# Substitutions in a nanobody against Mycoplasma NusB

NusB is a bacterial transcription antitermination protein, and our target is the version from Mycoplasma. The site is a largely helical surface flanked by loops, with a mix of hydrophobic, polar and charged side chains.

Target sequence: MSQTKSRMNVINVIYIAELTGEELTKFNIREDYDLSENELKALDWIIEKNLLLKKLITKFTKDSWKWERIAPLERAMLIFGAFELSFRDKKIVINEIVILAKKYIYEESYKFINAILDKVADYYESKKQN

Starting nanobody: QVQLVESGGGLVQAGGSLRLSCAASGFTVKYFLIAWYRQAPGKEREWVAAITYDSNFKKYADSVKGRFTISRDNAKNTVYLQMNSLKPEDTAVYYCYVYVKRSYWGQGTQVTVSA

Computed backbone of the complex, before any changes:
Amino acid sequence: MSQTKSRMNVINVIYIAELTGEELTKFNIREDYDLSENELKALDWIIEKNLLLKKLITKFTKDSWKWERIAPLERAMLIFGAFELSFRDKKIVINEIVILAKKYIYEESYKFINAILDKVADYYESKKQN
Amino acid sequence: QVQLVESGGGLVQAGGSLRLSCAASGFTVKYFLIAWYRQAPGKEREWVAAITYDSNFKKYADSVKGRFTISRDNAKNTVYLQMNSLKPEDTAVYYCYVYVKRSYWGQGTQVTVSA
């Protein structure tokens, strides 16, 4: 399974939660979904940090868009991107998420996703500096 | 152009079964999350079930879990909703849904469950 497909597998679980309004904590992920162990570990982390990830993203979207006006799939991509940026190289994460965005969402929206994830990456870098 | 066409609705007695079909065109269902929604008279449209690409993820609303099964036939570009143990409260217009650059809805198929 490619890393791109594995990212989309995780994004799709987040997408269902955003689409339905159900909390990820109520999902029976291991029983209801056919995920790899790495994908399950990513979701465990995203569930644990979900509020922090959303707060971080909304810090950078408030001037442009209310969270509820962002399409559920775009929200899922932002949440996953913010998660992956916490431990993976900025160029790799943003490139991979933009590839998925160009395939699945309205073309101009990938620019929005790119801009937000750039700001999230800059935030993480500012916290790492001595 | 993306289109979704639902079929398979009808009148059925409580405890019966129906299988709904959502025939898709203008995109390949294999690569997208497809969802079923329903709308009863006087109520808001509510989510029922979803299936992701390659069938790795299936999720159901609590009200239908254990009775409904979502599935996909990639060769026919079609998604199904198998509805078993039907109840009068399942009476609704059933819609399939996809997001391919924007949201698309089918026209709906009526399901009526009599006591």
């Amino acid at each position: 399974m490619s890393q791109t497909k594995s990212r989309m597998n995780v994004i799709n679980v987040i997408y269902i939660a955003e689409l339905t309004g159900e909390e990820l904590t109520k999902f029976n992920i291991r029983e209801d979904y056919d995920l790899s162990e790495n994908e399950l570990k990513a979701l465990d982390w995203i569930i644990e940090k979900n509020l922090l990830l959303k707060k971080l993203i909304t810090k950078f979207t408030k001037d442009s868009w209310k969270w509820e006006r962002i399409a559920p799939l775009e929200r899922a991509m932002l949440i996953f991107g913010a998660f992956e940026l916490s431990f993976r190289d900025k160029k790799i994460v943003i490139n991979e998420i933009v590839i998925l965005a160009k395939k699945y969402i309205y073309e101009e929206s990938y620019k929005f996703i790119n801009a937000i994830l750039d700001k999230v990456a800059d935030y993480y870098e500012s916290k790492k500096q001595n | 152009q993306v289109q979704l066409v639902e079929s398979g609705g009808g009148l059925v007695q409580a405890g019966g079964s129906l299988r709904l079909s959502c025939a898709a065109s203008g995109f390949t269902v294999k690569y997208f999350l497809i969802a079923w929604y329903r709308q009863a008279p006087g109520k808001e449209r509510e989510w029922v079930a979803a299936i992701t690409y390659d069938s790795n993820f299936k999720k159901y609303a609590d009200s239908v879990k254990g009775r409904f099964t979502i599935s996909r036939d990639n060769a026919k570009n079609t998604v199904y909703l198998q509805m078993n143990s039907l109840k009068p409260e399942d009476t609704a217009v059933y819609y399939c849904y996809v997001y391919v650059k924007r949201s698309y809805w089918g026209q709906g198929t009526q399901v009526t469950v009599s006591a």

All structures and binding effects here come from computation, not experiment. Numbering runs sequentially along each chain rather than following an antibody scheme. Each mutant is built on and compared with the baseline, the best design so far.

## Threonine 52 to isoleucine

Changing threonine 52 to isoleucine in CDR2 gives a predicted gain and a new baseline. Isoleucine keeps the contact with target Asn12 and adds Ile16, plausibly a good hydrophobic match, although binder Tyr53 loses its packing against target Met8 and Asn12.

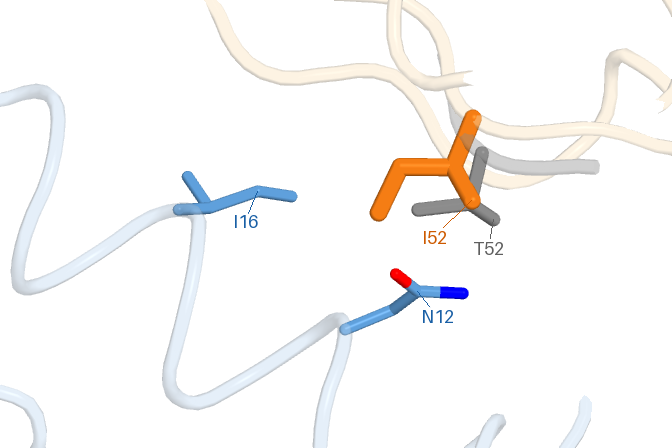
Threonine 52 (old side chain, gray) to isoleucine (new, orange), with target Asn12 and Ile16 (blue). In every panel, a dashed line is a polar contact in that particular model; the discussion ignores those that don't recur across predictions.

## Isoleucine 52 to tyrosine

With tyrosine at 52, computed binding goes down, so isoleucine stays. Tyrosine still meets target Asn12 and Ile16 and adds hydrogen bonds to the backbone of Asn12 and Val13. These contacts do not explain the loss.

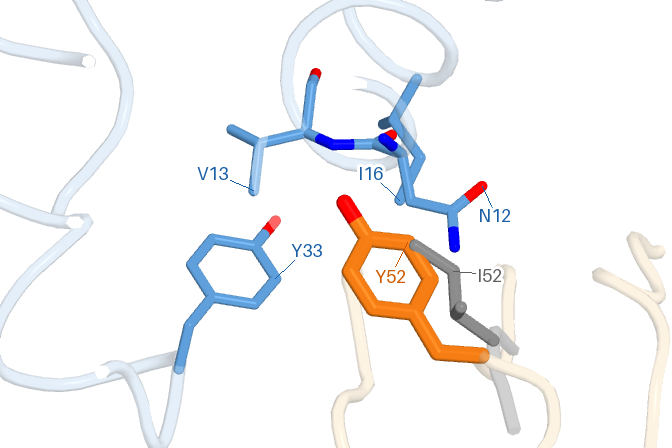
Isoleucine 52 to tyrosine, with target Asn12, Val13 and Ile16.

## Tyrosine 99 to tryptophan

Tryptophan at 99, in CDR3, brings a large predicted loss and is dropped. Tyrosine rests against target Ala71 and Ile105 and hydrogen-bonds to Glu74, whereas the mutant cannot be placed reliably. The larger ring may be hard to accommodate in this baseline.

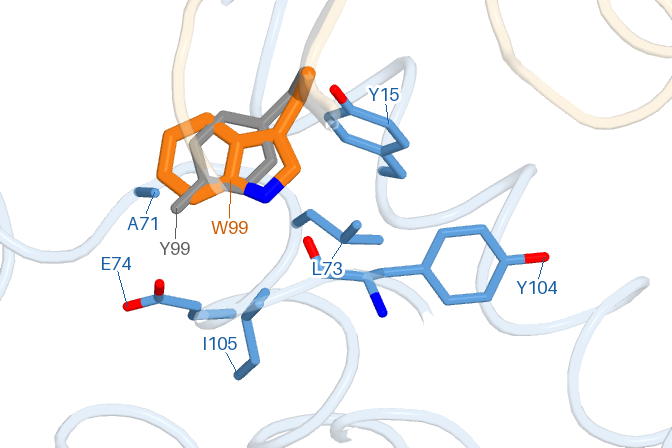
Tyrosine 99 to tryptophan, overlaid on the earlier pose, with target Ala71, Glu74 and Ile105.

## Phenylalanine 57 to isoleucine, tyrosine 97 to phenylalanine

Isoleucine at 57 in CDR2 plus phenylalanine at 97 in CDR3 makes a far poorer predicted binder, and neither is kept. Position 57 retains target Tyr33 but loses Asp34 and Leu35, while 97 sheds its hydroxyl and stays against target Leu19. Either substitution could be responsible.

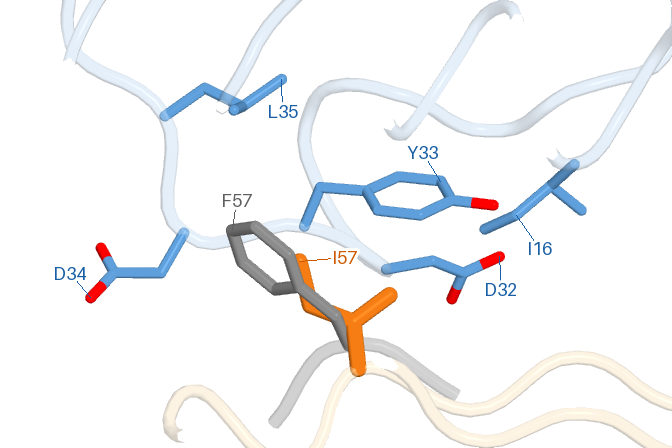
Phenylalanine 57 to isoleucine, with target Tyr33, Asp34 and Leu35.

## Lysine 59 to asparagine

Asparagine at 59, in CDR2, is predicted to diminish binding sharply, so lysine remains. Lysine lies along target Ile16 and Phe27 and forms a salt bridge with Glu22. The mutant has no dependable pose, but short, neutral asparagine probably lacks the reach for those contacts.

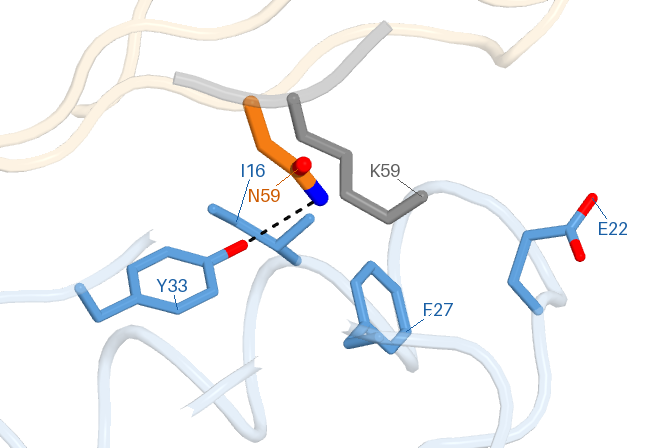
Lysine 59 to asparagine, with target Ile16, Glu22 and Phe27.

## Leucine 33 to phenylalanine

The modelled interface deteriorates badly with phenylalanine at 33, in CDR1, and the baseline stands. Leucine nestles against target Tyr15 and Ile16. A rigid ring may crowd that spot, though the mutant's placement is too uncertain to tell.

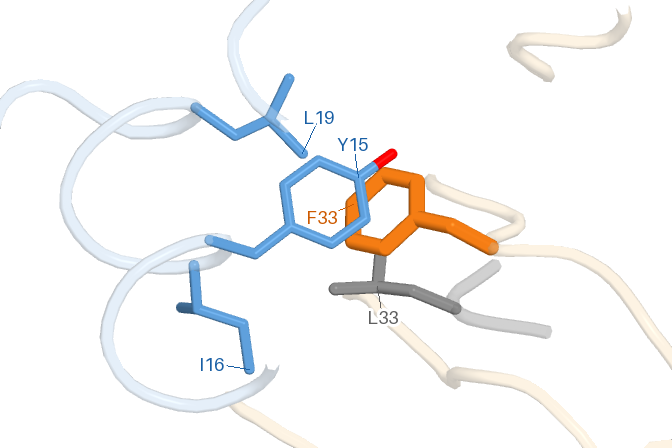
Leucine 33 to phenylalanine, with target Tyr15, Ile16 and Leu19.

## Phenylalanine 32 to leucine, phenylalanine 57 to methionine

With leucine at 32 in CDR1 and methionine at 57, computed binding goes up, and both join the baseline. Position 32 still touches target Tyr104. Methionine keeps target Tyr33 and trades Asp34 and Leu35 for Asn9 and Val13.

Elsewhere, binder Trp47 meets target Glu22, and the backbone of binder Lys58 hydrogen-bonds to target Tyr33. Flexible methionine may settle better against the helix, but the credit belongs to the pair.

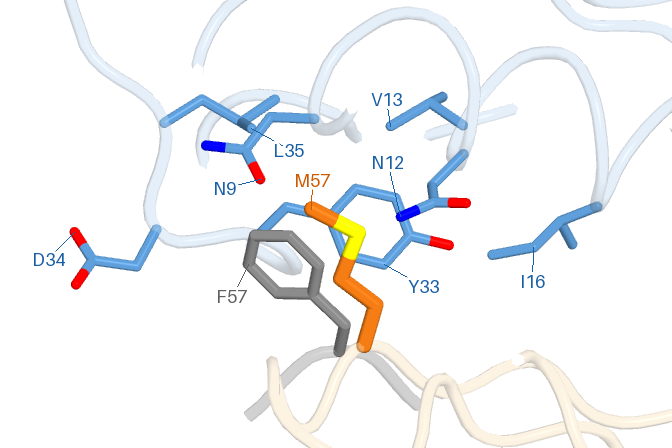
Phenylalanine 57 to methionine, with target Asn9, Val13 and Tyr33.

## Leucine 33 to glutamine

Glutamine at 33 causes a large predicted loss and is discarded. Leucine now spans target Tyr15, Ile16 and Leu19. Glutamine gains a hydrogen bond to Tyr15 but loses Ile16 as the pose shifts, suggesting that a polar amide suits this hydrophobic patch poorly.

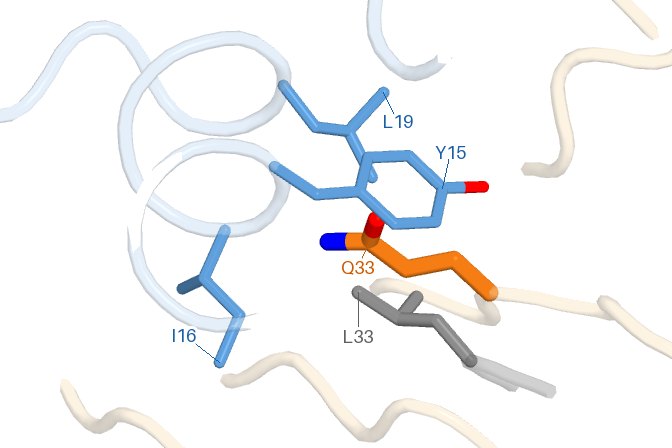
Leucine 33 to glutamine, with target Tyr15, Ile16 and Leu19.

## Tyrosine 99 to tryptophan, revisited

On the current baseline, tryptophan at 99 leaves computed binding about level, and tyrosine is retained. As the nanobody shifts, position 99 keeps target Ala71 but exchanges Leu73 and the Glu74 hydrogen bond for Pro72. Binder Lys101 loses its backbone hydrogen bond with target Tyr104 and gains a salt bridge to Glu107. These trades may cancel out, and the contrast with the earlier attempt shows that context matters.

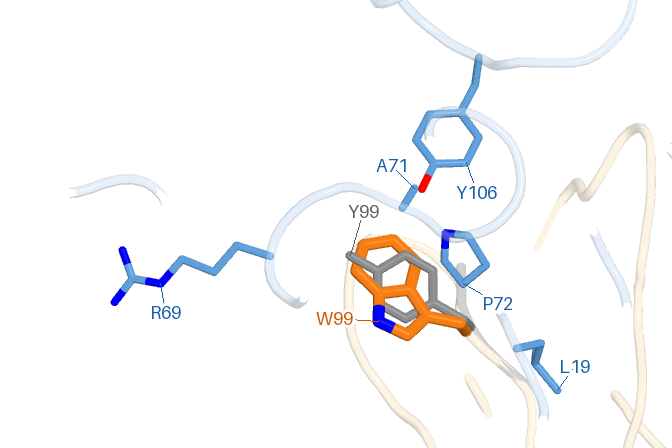
Tyrosine 99 to tryptophan, the old binder overlaid on the new pose, with target Ala71 and Pro72.

## Leucine 33 to isoleucine

The mutant with isoleucine at 33 is a poorer predicted binder and is set aside. It still touches target Tyr15, Ile16 and Leu19, but binder Leu32 loses target Tyr104, and binder Tyr99 loses target Leu73. Branching closer to the backbone may disturb the fit.

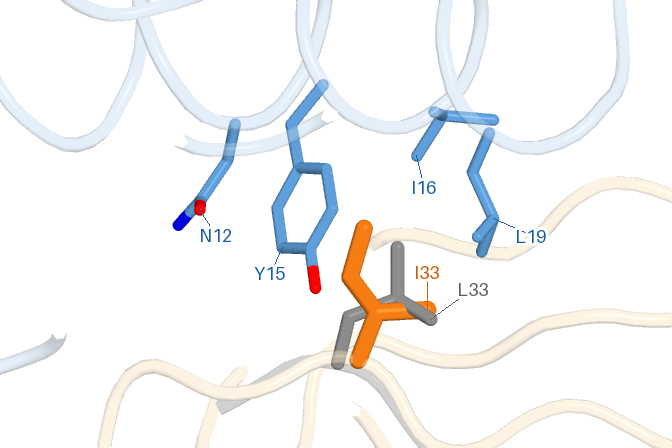
Leucine 33 to isoleucine, with target Asn12, Tyr15, Ile16 and Leu19.

## Leucine 33 to tyrosine, tyrosine 99 to glutamine

Tyrosine at 33 with glutamine at 99 sends computed binding far down, leaving the baseline unchanged. Position 33 loses target Ile16, while 99 gives up target Ala71, Leu73 and Glu74 for a hydrogen bond to Tyr15. The backbone bond between binder Lys101 and target Tyr104 also disappears. Neither substitution can be singled out.

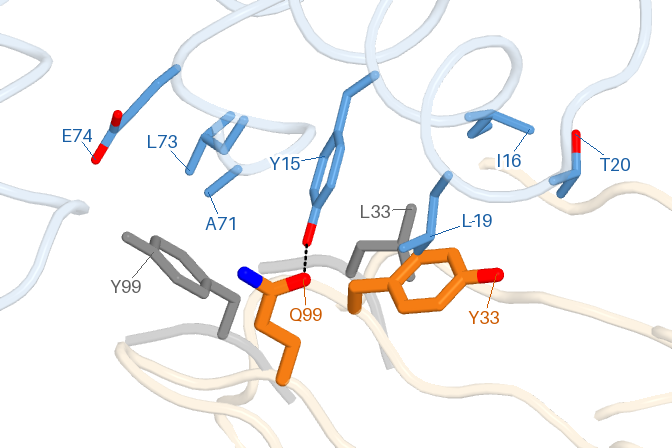
Leucine 33 to tyrosine and tyrosine 99 to glutamine, with target Tyr15, Ile16, Ala71 and Glu74.

## Tyrosine 31 to aspartate, lysine 101 to asparagine

Combining aspartate at 31 in CDR1 with asparagine at 101 in CDR3 produces a large predicted loss, so both are dropped. Position 31 leaves target Lys5 and only grazes Tyr104. Position 101 keeps target Tyr106 but loses the backbone bond to Tyr104. Shortening either side chain could contribute.

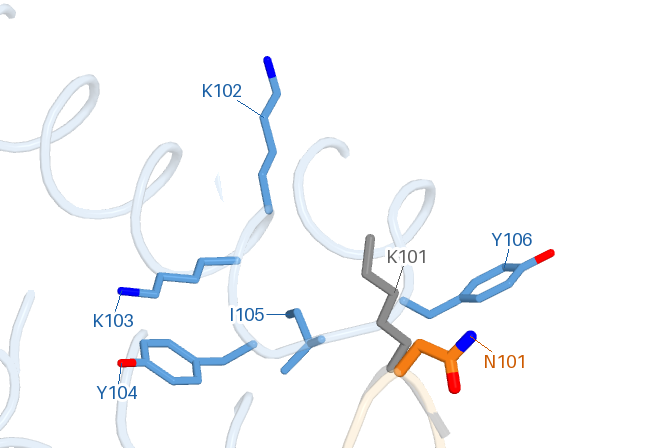
Lysine 101 to asparagine, with target Tyr104, Ile105 and Tyr106.

## Tyrosine 53 to methionine

The modelled interface improves with methionine at 53, in CDR2, and this mutant becomes the baseline. Neither side chain contacts the target consistently. The pose shifts: binder Tyr99 gains target Pro72, and binder Asp62 moves away from the like-charged target Glu22, while packing on target Tyr104 and Val13 is reduced. The benefit is probably indirect, and its cause is unclear.

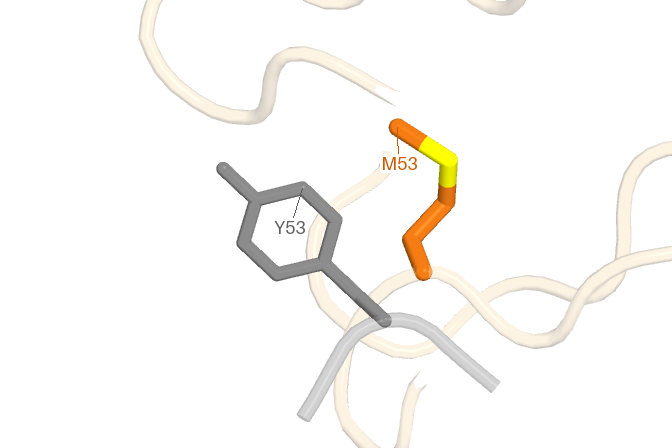
Tyrosine 53 to methionine, with no target residue near enough to draw.

## Serine 55 to methionine

Methionine at 55, also in CDR2, is predicted to diminish binding and is not kept. Serine only brushes target Asn12, whereas methionine reaches Asn9 and Leu35. However, the nanobody repositions, breaking contacts from binder Met57, Lys58 and Tyr99 to target Asn12, Tyr33 and Ala71, respectively. Those losses may outweigh the gains, which include a salt bridge from binder Asp54 to target Lys5.

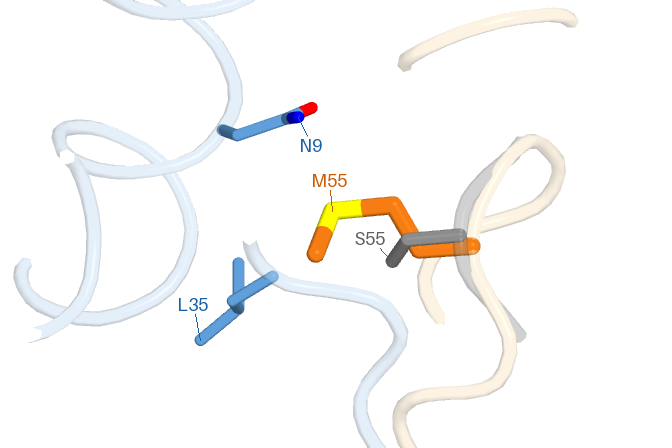
Serine 55 to methionine, the old binder overlaid on the new pose, with target Asn9 and Leu35.

## Leucine 33 to isoleucine, revisited

On the updated baseline, isoleucine at 33 again gives a predicted loss, and leucine stays. Both isomers touch target Tyr15, Ile16 and Leu19, so the contacts alone do not explain the preference.

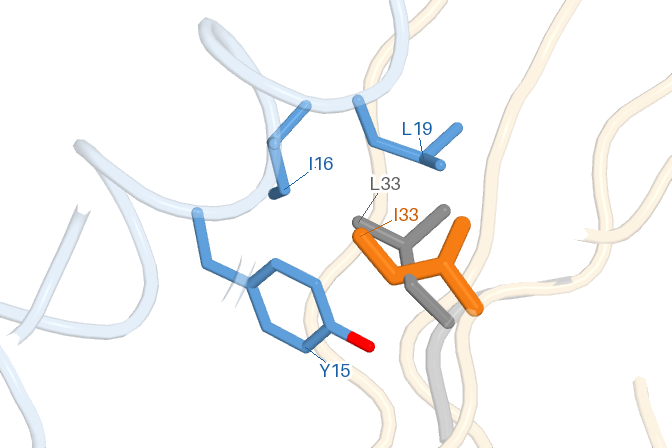
Leucine 33 to isoleucine, with target Tyr15, Ile16 and Leu19.

## The final design

The best design combines phenylalanine 32 to leucine, threonine 52 to isoleucine, tyrosine 53 to methionine and phenylalanine 57 to methionine. It is a far better predicted binder than the start, with a confidently modelled interface.

Final nanobody: QVQLVESGGGLVQAGGSLRLSCAASGFTVKYLLIAWYRQAPGKEREWVAAIIMDSNMKKYADSVKGRFTISRDNAKNTVYLQMNSLKPEDTAVYYCYVYVKRSYWGQGTQVTVSA

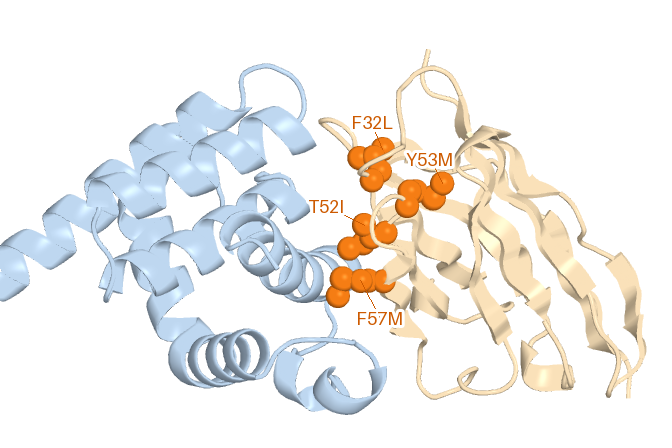
The final complex, with the target pale blue, the nanobody pale orange and its substituted side chains as orange spheres.

## What NusB wants from a binder

The predictions favor well-fitted hydrophobic side chains on the target helix bearing Tyr15, Ile16, Leu19 and Thr20. Binder Leu33 and Ile52 cover this patch, supported by Trp47 and Tyr97. Leucine at 33 outperforms the aromatic, polar and differently branched alternatives tried, and isoleucine at 52 beats threonine and tyrosine.

Around that core, the models favor a long lysine at binder position 59 against target Ile16 and Phe27, and an aromatic ring at 99 beside target Ala71 and Pro72. Binder Met57 meets target Tyr33, while binder Tyr31 and Lys101 engage target Tyr104, Tyr106 and Glu107, though these choices and binder Leu32 are tested only in pairs. Methionine at 53 appears to help indirectly.

The predictions argue against bulky rings at 33 or 52, asparagine at 59 and methionine at 55. They also caution against trading hydrophobic fit for an extra hydrogen bond.